A phenylalanine on a β-strand, with lysines and a loop aspartate nearby, marks this site on the target, a bacterial iron-binding zinc finger CDGSH type domain-containing protein. The binder is a 74-residue helical miniprotein. All structures and binding effects here are computed, reflecting a model's judgment of the interface rather than any measurement.

Target: MAEPIPAQKSPYAVDVTAGKKYFWCACGRSKGQPFCDGSHKGTGLAPIAWDAKVSEQVYFCGCKSTHTKPLCDGTHNAL

Starting binder: SSSEEDNKIFDKILDEMERIVEELKDKGPDAIKAGVKKLAKKYPGHPMIFDSALDAAAIKYPELLKDVVKEIKG

Backbone model:
């Protein structure tokens, strides 16, 4: 299993749409961060599905080390 | 869990969509559109996952899929 690569230290602020499913890049390799582009294949890592219940701004983890995947928990501040 | 099942379906759709693009990239944009629309019919119970897999494929193949994304989603 490959180690996640930090895509960026700070979180990604995304305006999500109620009713949509988002697939968060857990491996850090996607060219379209914070979301999956299929680059996780062969790493042993998988994207994390996240369902938007309301339309709002959400902060997805960019460093890939959050303890509350896929959402930011402040872990990036300790890097 | 539903997240693990959703990931399996997402990965399967994404794999098939990448294969469609690679097989049809030299046949023009209408062929790719038709292939993607056919794929959508194989997964009629998962429209939100299909939409997300199309977005993921369009990150990898932006020029080949940008018009497909617009037509299918817009």
């Amino acid at each position: 299993m490959a180690e996640p690569i930090p895509a960026q230290k700070s979180p990604y602020a995304v305006d999500v749409t109620a009713g949509k499913k988002y697939f968060w890049c857990a491996c850090g390799r996607s060219k379209g961060q914070p979301f999956c582009d299929g680059s996780h294949k062969g790493t042993g890592l998988a994207p994390i599905a996240w369902d938007a219940k309301v339309s709002e701004q959400v902060y997805f983890c960019g460093c890939k080390s959050t303890h509350t995947k896929p959402l930011c928990d402040g872990t990036h501040n300790a890097l | 869990s539903s997240s693990e099942e959703d990931n399996k379906i997402f990965d399967k759709i994404l794999d098939e969509m990448e294969r469609i693009v690679e097989e049809l990239k030299d046949k023009g944009p209408d062929a790719i559109k038709a292939g993607v629309k056919k794929l959508a019919k194989k997964y009629p119970g998962h429209p939100m996952i299909f939409d997300s897999a199309l977005d993921a494929a369009a990150i990898k193949y932006p020029e080949l899929l940008k018009d497909v994304v617009k037509e299918i989603k817009g």

Initially, binder Phe10 (helix 1), Ile49 and Ser52 (helix 3) surround that phenylalanine, Phe23. Binder Asp6 forms a salt bridge with target Lys21, Asp11 hydrogen-bonds to target His40, and Asp15 and Glu18 pair with target Lys41. Each variant is built on the best binder so far, the incumbent, and compared with it.

N7V/K60R replaces Asn7 in helix 1, which hydrogen-bonds to the backbone of target Pro47, and Lys60 in helix 3, which grazes target Asp37. The variant is predicted to bind more tightly and becomes the incumbent. Val7 lies against target Phe23, Pro47, Ile48 and Ala49, and Arg60 against target Asp37. Added nonpolar contact or a better-placed positive charge could be responsible.

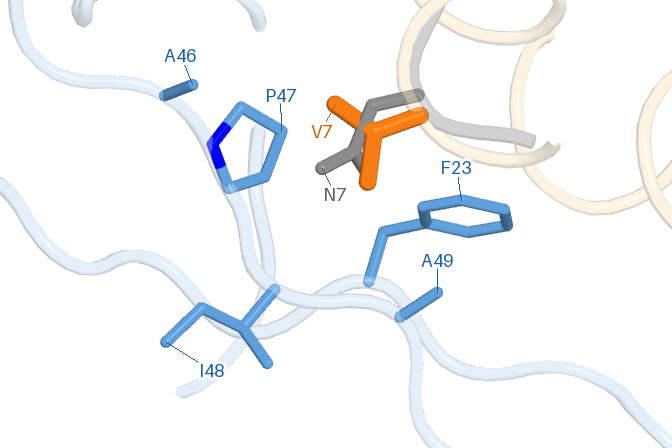
N7V beside target Phe23, Pro47, Ile48 and Ala49, with the old side chain gray, the new one orange and the target blue. The close-ups each come from a single predicted structure, whose polar contacts are dashed; a bond that most other predictions lack is treated as absent in the text.

M48A/S52A trims helix 3, where Met48 contacts target Lys20 and Lys21, and Ser52 touches target Phe23 and hydrogen-bonds to the Lys21 backbone. Predicted binding is about the same. Ala48 still reaches Lys21 and Ala52 still reaches Phe23, suggesting that the lost hydrogen bond matters little.

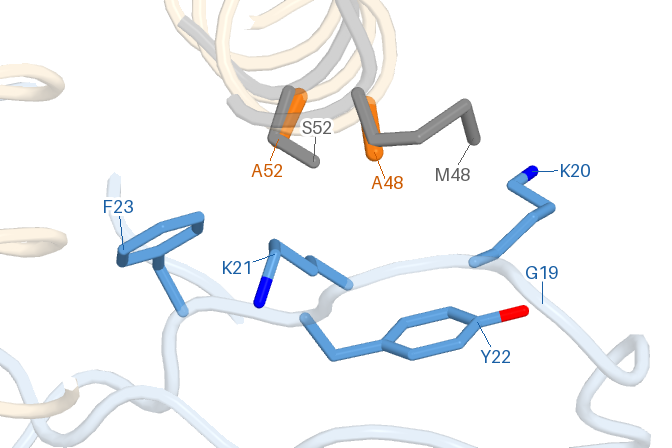
M48A/S52A beside target Lys20, Lys21 and Phe23.

M48A alone shortens the methionine lying along target Lys20 and Lys21. Predicted affinity holds steady. Alanine keeps only the Lys21 contact, so reaching Lys20 appears dispensable.

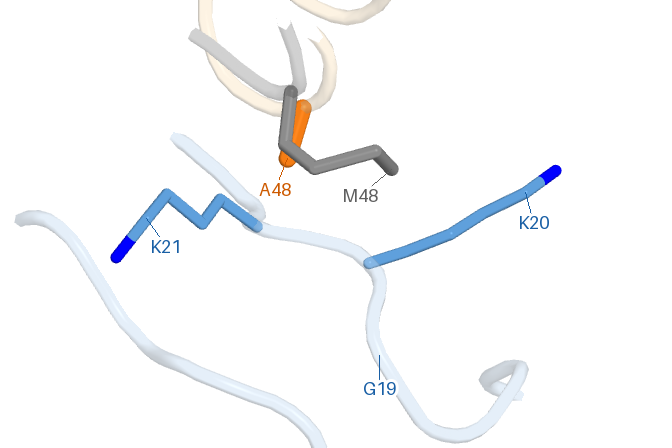
M48A beside target Gly19, Lys20 and Lys21.

P44I/A56G changes a loop proline without lasting target contact and Ala56 in helix 3, which skims target Cys36 and Asp37. The predicted effect is neutral. Ile44 stays off the target and Gly56 remains marginal, consistent with a largely unaltered interface.

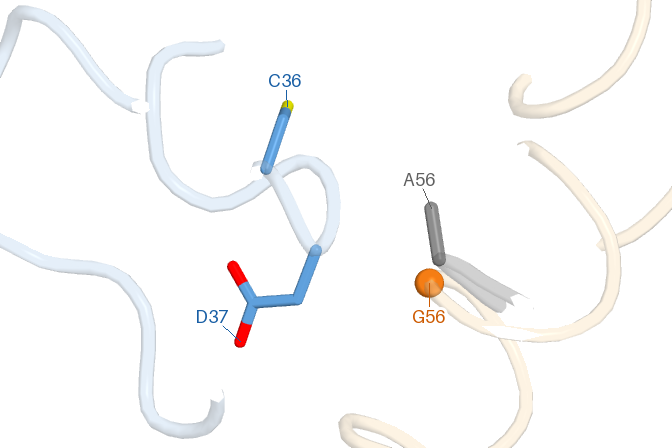
A56G beside target Cys36 and Asp37.

K8R/D26K alters helix 1 residues that do not engage the target. Predicted binding is essentially unchanged. Neither replacement engages it either, which probably explains why even a charge reversal is tolerated.

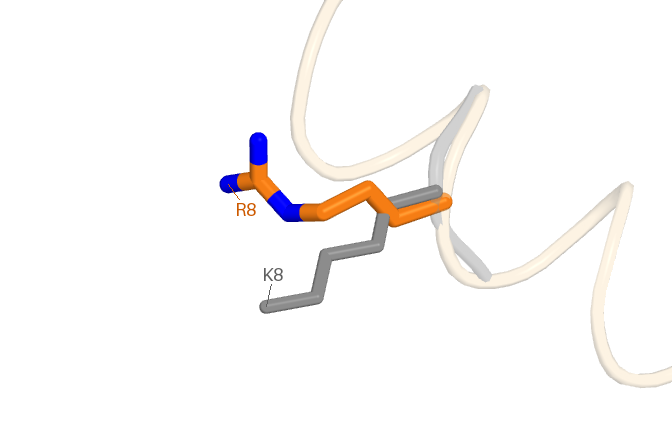
K8R, with no target residue near enough to show.

E18Y replaces a helix 1 glutamate that, in the incumbent, only brushes target Asp37, Gly38 and Lys41. Predicted affinity stays level. Tyr18 hydrogen-bonds to the Asp37 backbone and binder Leu14 settles against Asp37, but binder Phe10 loses target Pro47, and binder Ile59 loses target Lys31 and Asp37. The gains and losses may cancel.

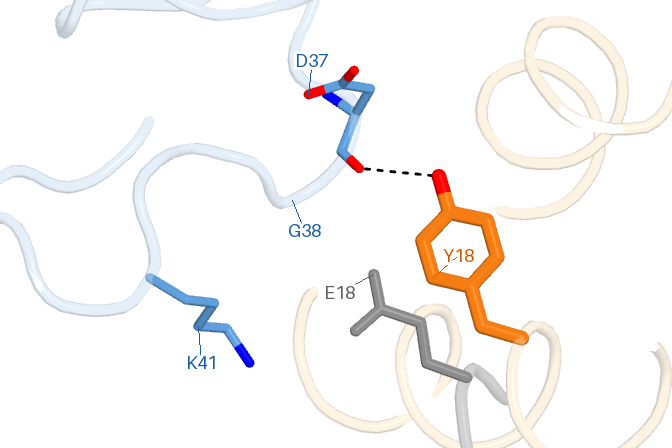
E18Y beside target Asp37, Gly38 and Lys41.

M48A/I49V/I59Y edits helix 3, where Met48 meets target Lys20 and Lys21, Ile49 meets target Lys21 and Phe23, and Ile59 meets target Lys31, Gly32 and Asp37. The variant is predicted to bind about as tightly as the incumbent. Val49 keeps its partners, Ala48 loses Lys20 and Tyr59 loses Lys31, while binder Asp6 gains packing against Lys21, perhaps compensating.

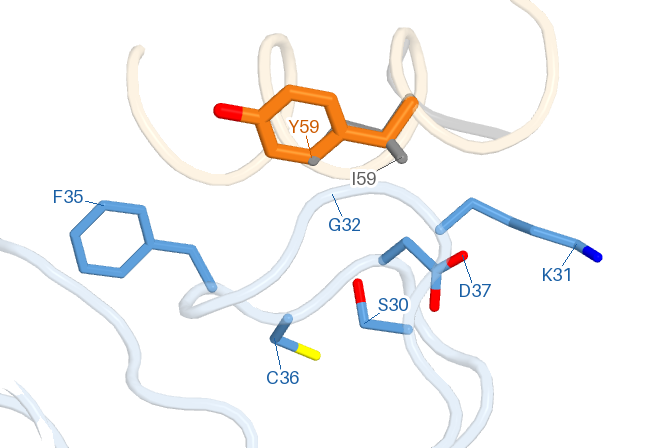
I59Y beside target Lys31, Gly32 and Asp37.

F10Y adds a hydroxyl to the ring nestled against target Phe23, Cys36 and Pro47. Predicted binding is weaker. Tyr10 keeps those neighbors and binder Ala56 gains contact with target Asp37, so the contacts alone do not explain the loss. The patch may lack room or a hydrogen-bond partner for the hydroxyl.

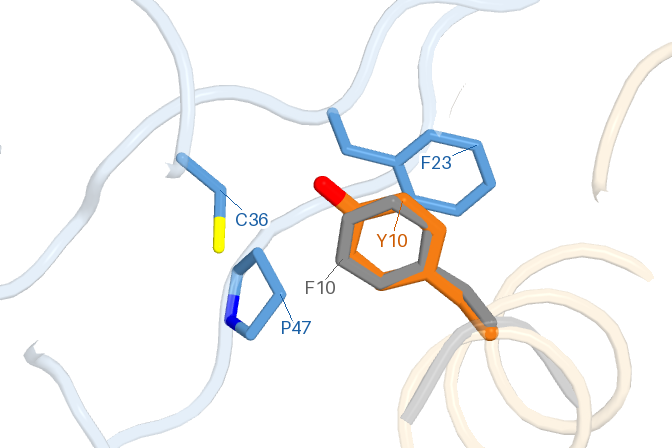
F10Y beside target Phe23, Cys36 and Pro47.

S3V changes a serine early in helix 1 that just reaches target Ala49. Predicted affinity is little changed. Val3 rests on Ala49 and binder Asp6 on target Lys21, but this extra packing may be too peripheral to matter.

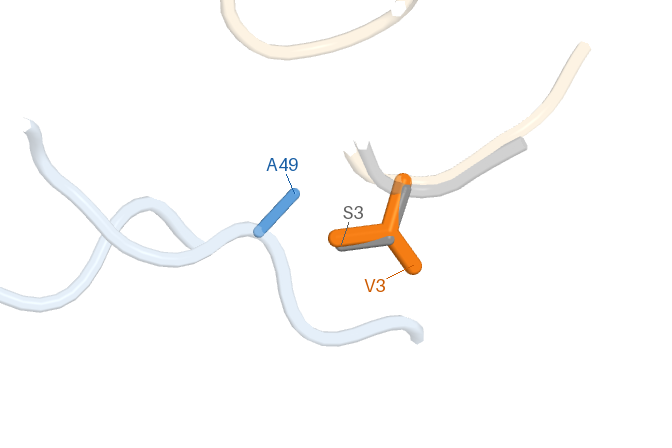
S3V beside target Ala49.

S3A/A56R replaces the same serine, near target Ala49, and Ala56, at the fringe of target Cys36 and Asp37. The predicted effect is negative. Ala3 remains marginal, while Arg56 presses against target Phe35 and Cys36. Binder Leu14 gains target Asp37, but binder Ile59 loses both Asp37 and target Lys31. Crowding by arginine is plausible, though neither edit is tested alone.

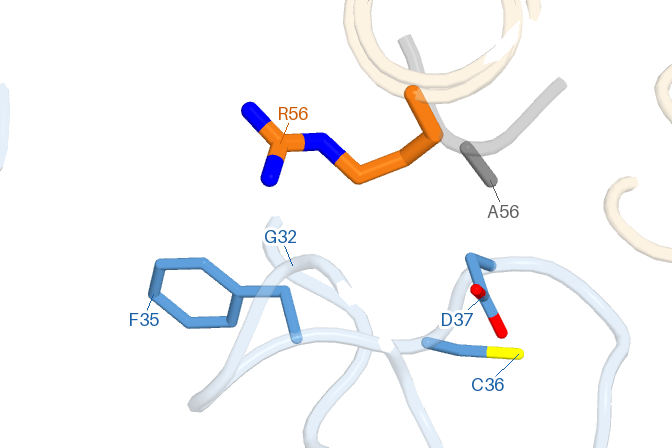
A56R beside target Phe35, Cys36 and Asp37.

V7S swaps out the valine covering target Phe23, Pro47, Ile48 and Ala49. Predicted binding is comparable, and the incumbent keeps valine. Ser7 hydrogen-bonds to the backbone of Pro47 and Ala49, suggesting that polar contacts can substitute for packing here.

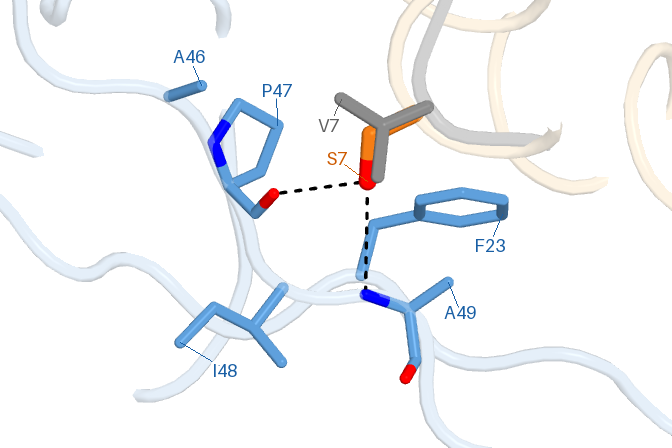
V7S beside target Phe23, Pro47, Ile48 and Ala49.

F10W/M48L/R60E changes Phe10, on target Phe23, Cys36 and Pro47; Met48, on target Lys20 and Lys21; and Arg60, on target Asp37. Predicted affinity falls sharply. Trp10 retains its partners, Leu48 keeps only Lys21, and Glu60 puts a negative charge against Asp37. Charge repulsion and an oversized ring are both suspects, but their effects cannot be separated.

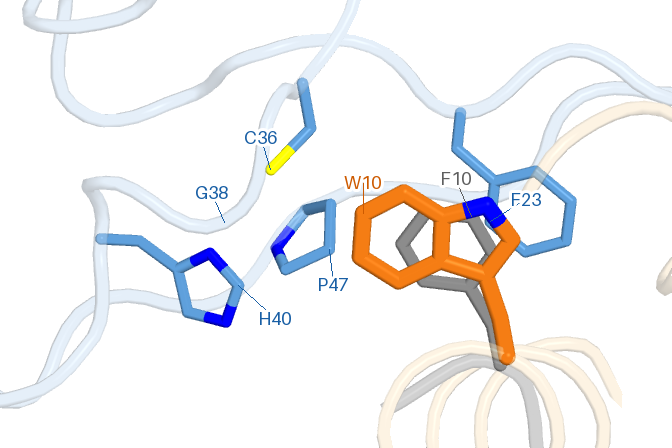
F10W beside target Phe23, Cys36, His40 and Pro47.

L14R/E18R/A56G edits Leu14 and Glu18 in helix 1, both lightly touching target Asp37, Gly38 and Lys41, plus Ala56, near target Cys36 and Asp37. The variant is predicted to bind far more weakly. Its placement on the target is too uncertain to read contacts from. One possibility is that the arginines bring too much positive charge toward Lys41.

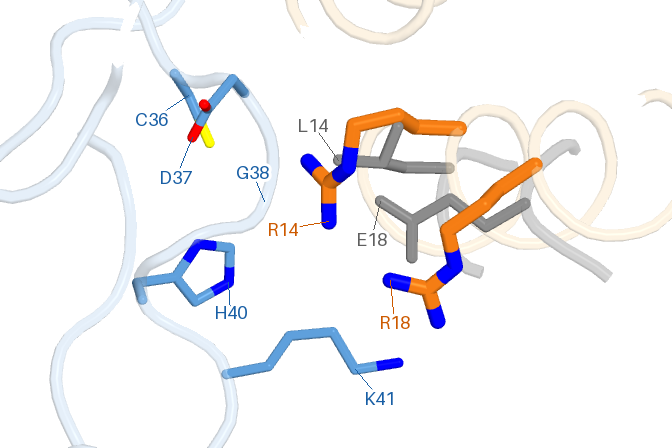
L14R/E18R with target Asp37, Gly38, His40 and Lys41.

L14Y enlarges the leucine that skirts target Asp37, Gly38 and Lys41. The predicted effect is negligible. Tyr14 lies against these residues and hydrogen-bonds to the Asp37 backbone, perhaps only repaying the cost of displacing water from a polar loop.

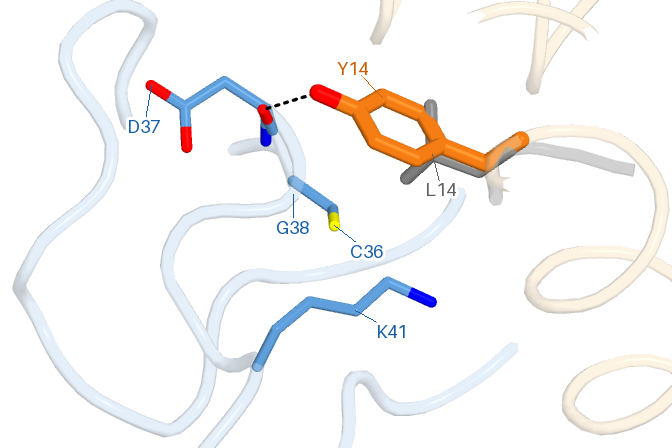
L14Y beside target Asp37, Gly38 and Lys41.

I49V/A56G/I59Y changes Ile49, against target Lys21 and Phe23; Ala56, grazing target Cys36 and Asp37; and Ile59, against target Lys31, Gly32 and Asp37. Predicted binding is stronger, and all three edits pass into the incumbent. Each position keeps its partners, and binder Asp6 adds packing against Lys21. Each edit has appeared in a neutral variant, so the combination seems to matter. Glycine may leave room for the tyrosine about a helical turn away.

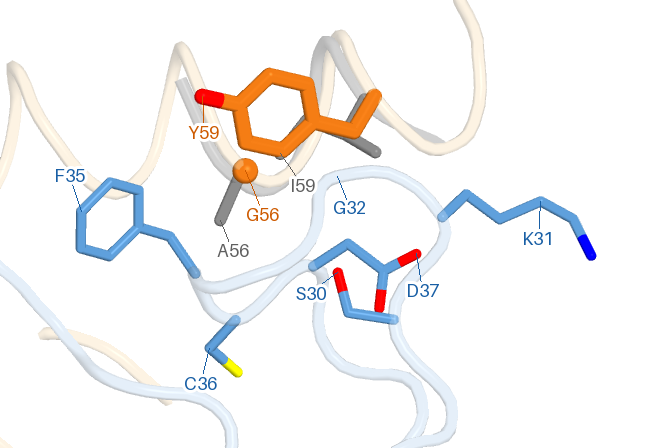
A56G/I59Y beside target Lys31, Gly32, Cys36 and Asp37.

E63H replaces a helix 4 glutamate with no persistent target contact. Predicted affinity rises, and the edit is kept. His63 also stays clear of the target, while binder Glu18 regains its salt bridge with target Lys41. No local contact explains the gain, so it is probably indirect.

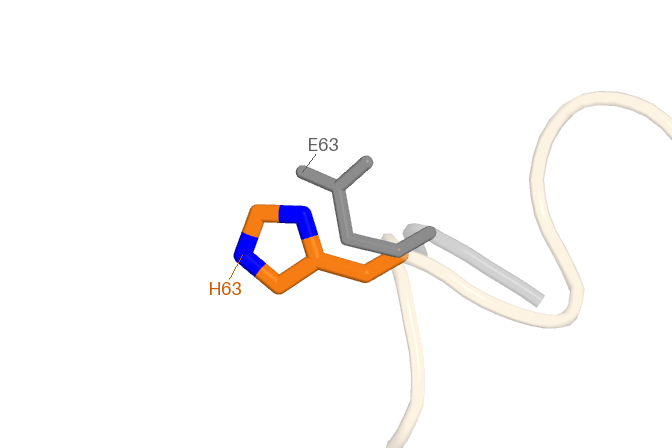
E63H, with no target residue close enough to show.

The overall best design is N7V/I49V/A56G/I59Y/K60R/E63H. It is predicted to bind far more tightly than the start, with a confidently modelled interface.

Final binder: SSSEEDVKIFDKILDEMERIVEELKDKGPDAIKAGVKKLAKKYPGHPMVFDSALDGAAYRYPHLLKDVVKEIKG

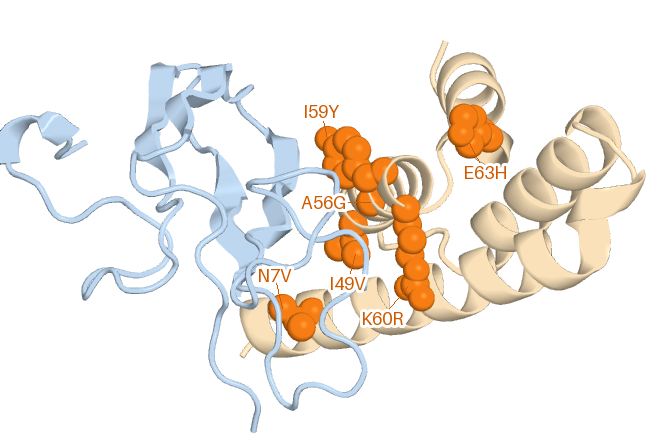
The final complex, with the target pale blue, the binder pale orange and side chains that differ from the start as orange spheres.

For this target, the predictions favor a compact, mostly nonpolar center around its Phe23. On the binder, that means phenylalanine at 10, a small side chain at 7 (valine, or a hydrogen-bonding serine) and a branched aliphatic one at 49, while 48 and 52 tolerate alanine. Around this center, the best design keeps Asp6 facing target Lys21, Asp11 facing target His40, and Asp15 and Glu18 facing target Lys41. Near target Asp37, the predictions favor Arg60, introduced with Val7, and Gly56 with Tyr59, introduced with Val49. They also prefer histidine to glutamate at binder position 63.

They disfavor tyrosine at binder position 10 and, on evidence from combined edits only, tryptophan at 10, glutamate at 60, arginine at 56 and paired arginines at 14 and 18. Extra contacts from binder positions 3, 14 or 18 bring no predicted gain by themselves.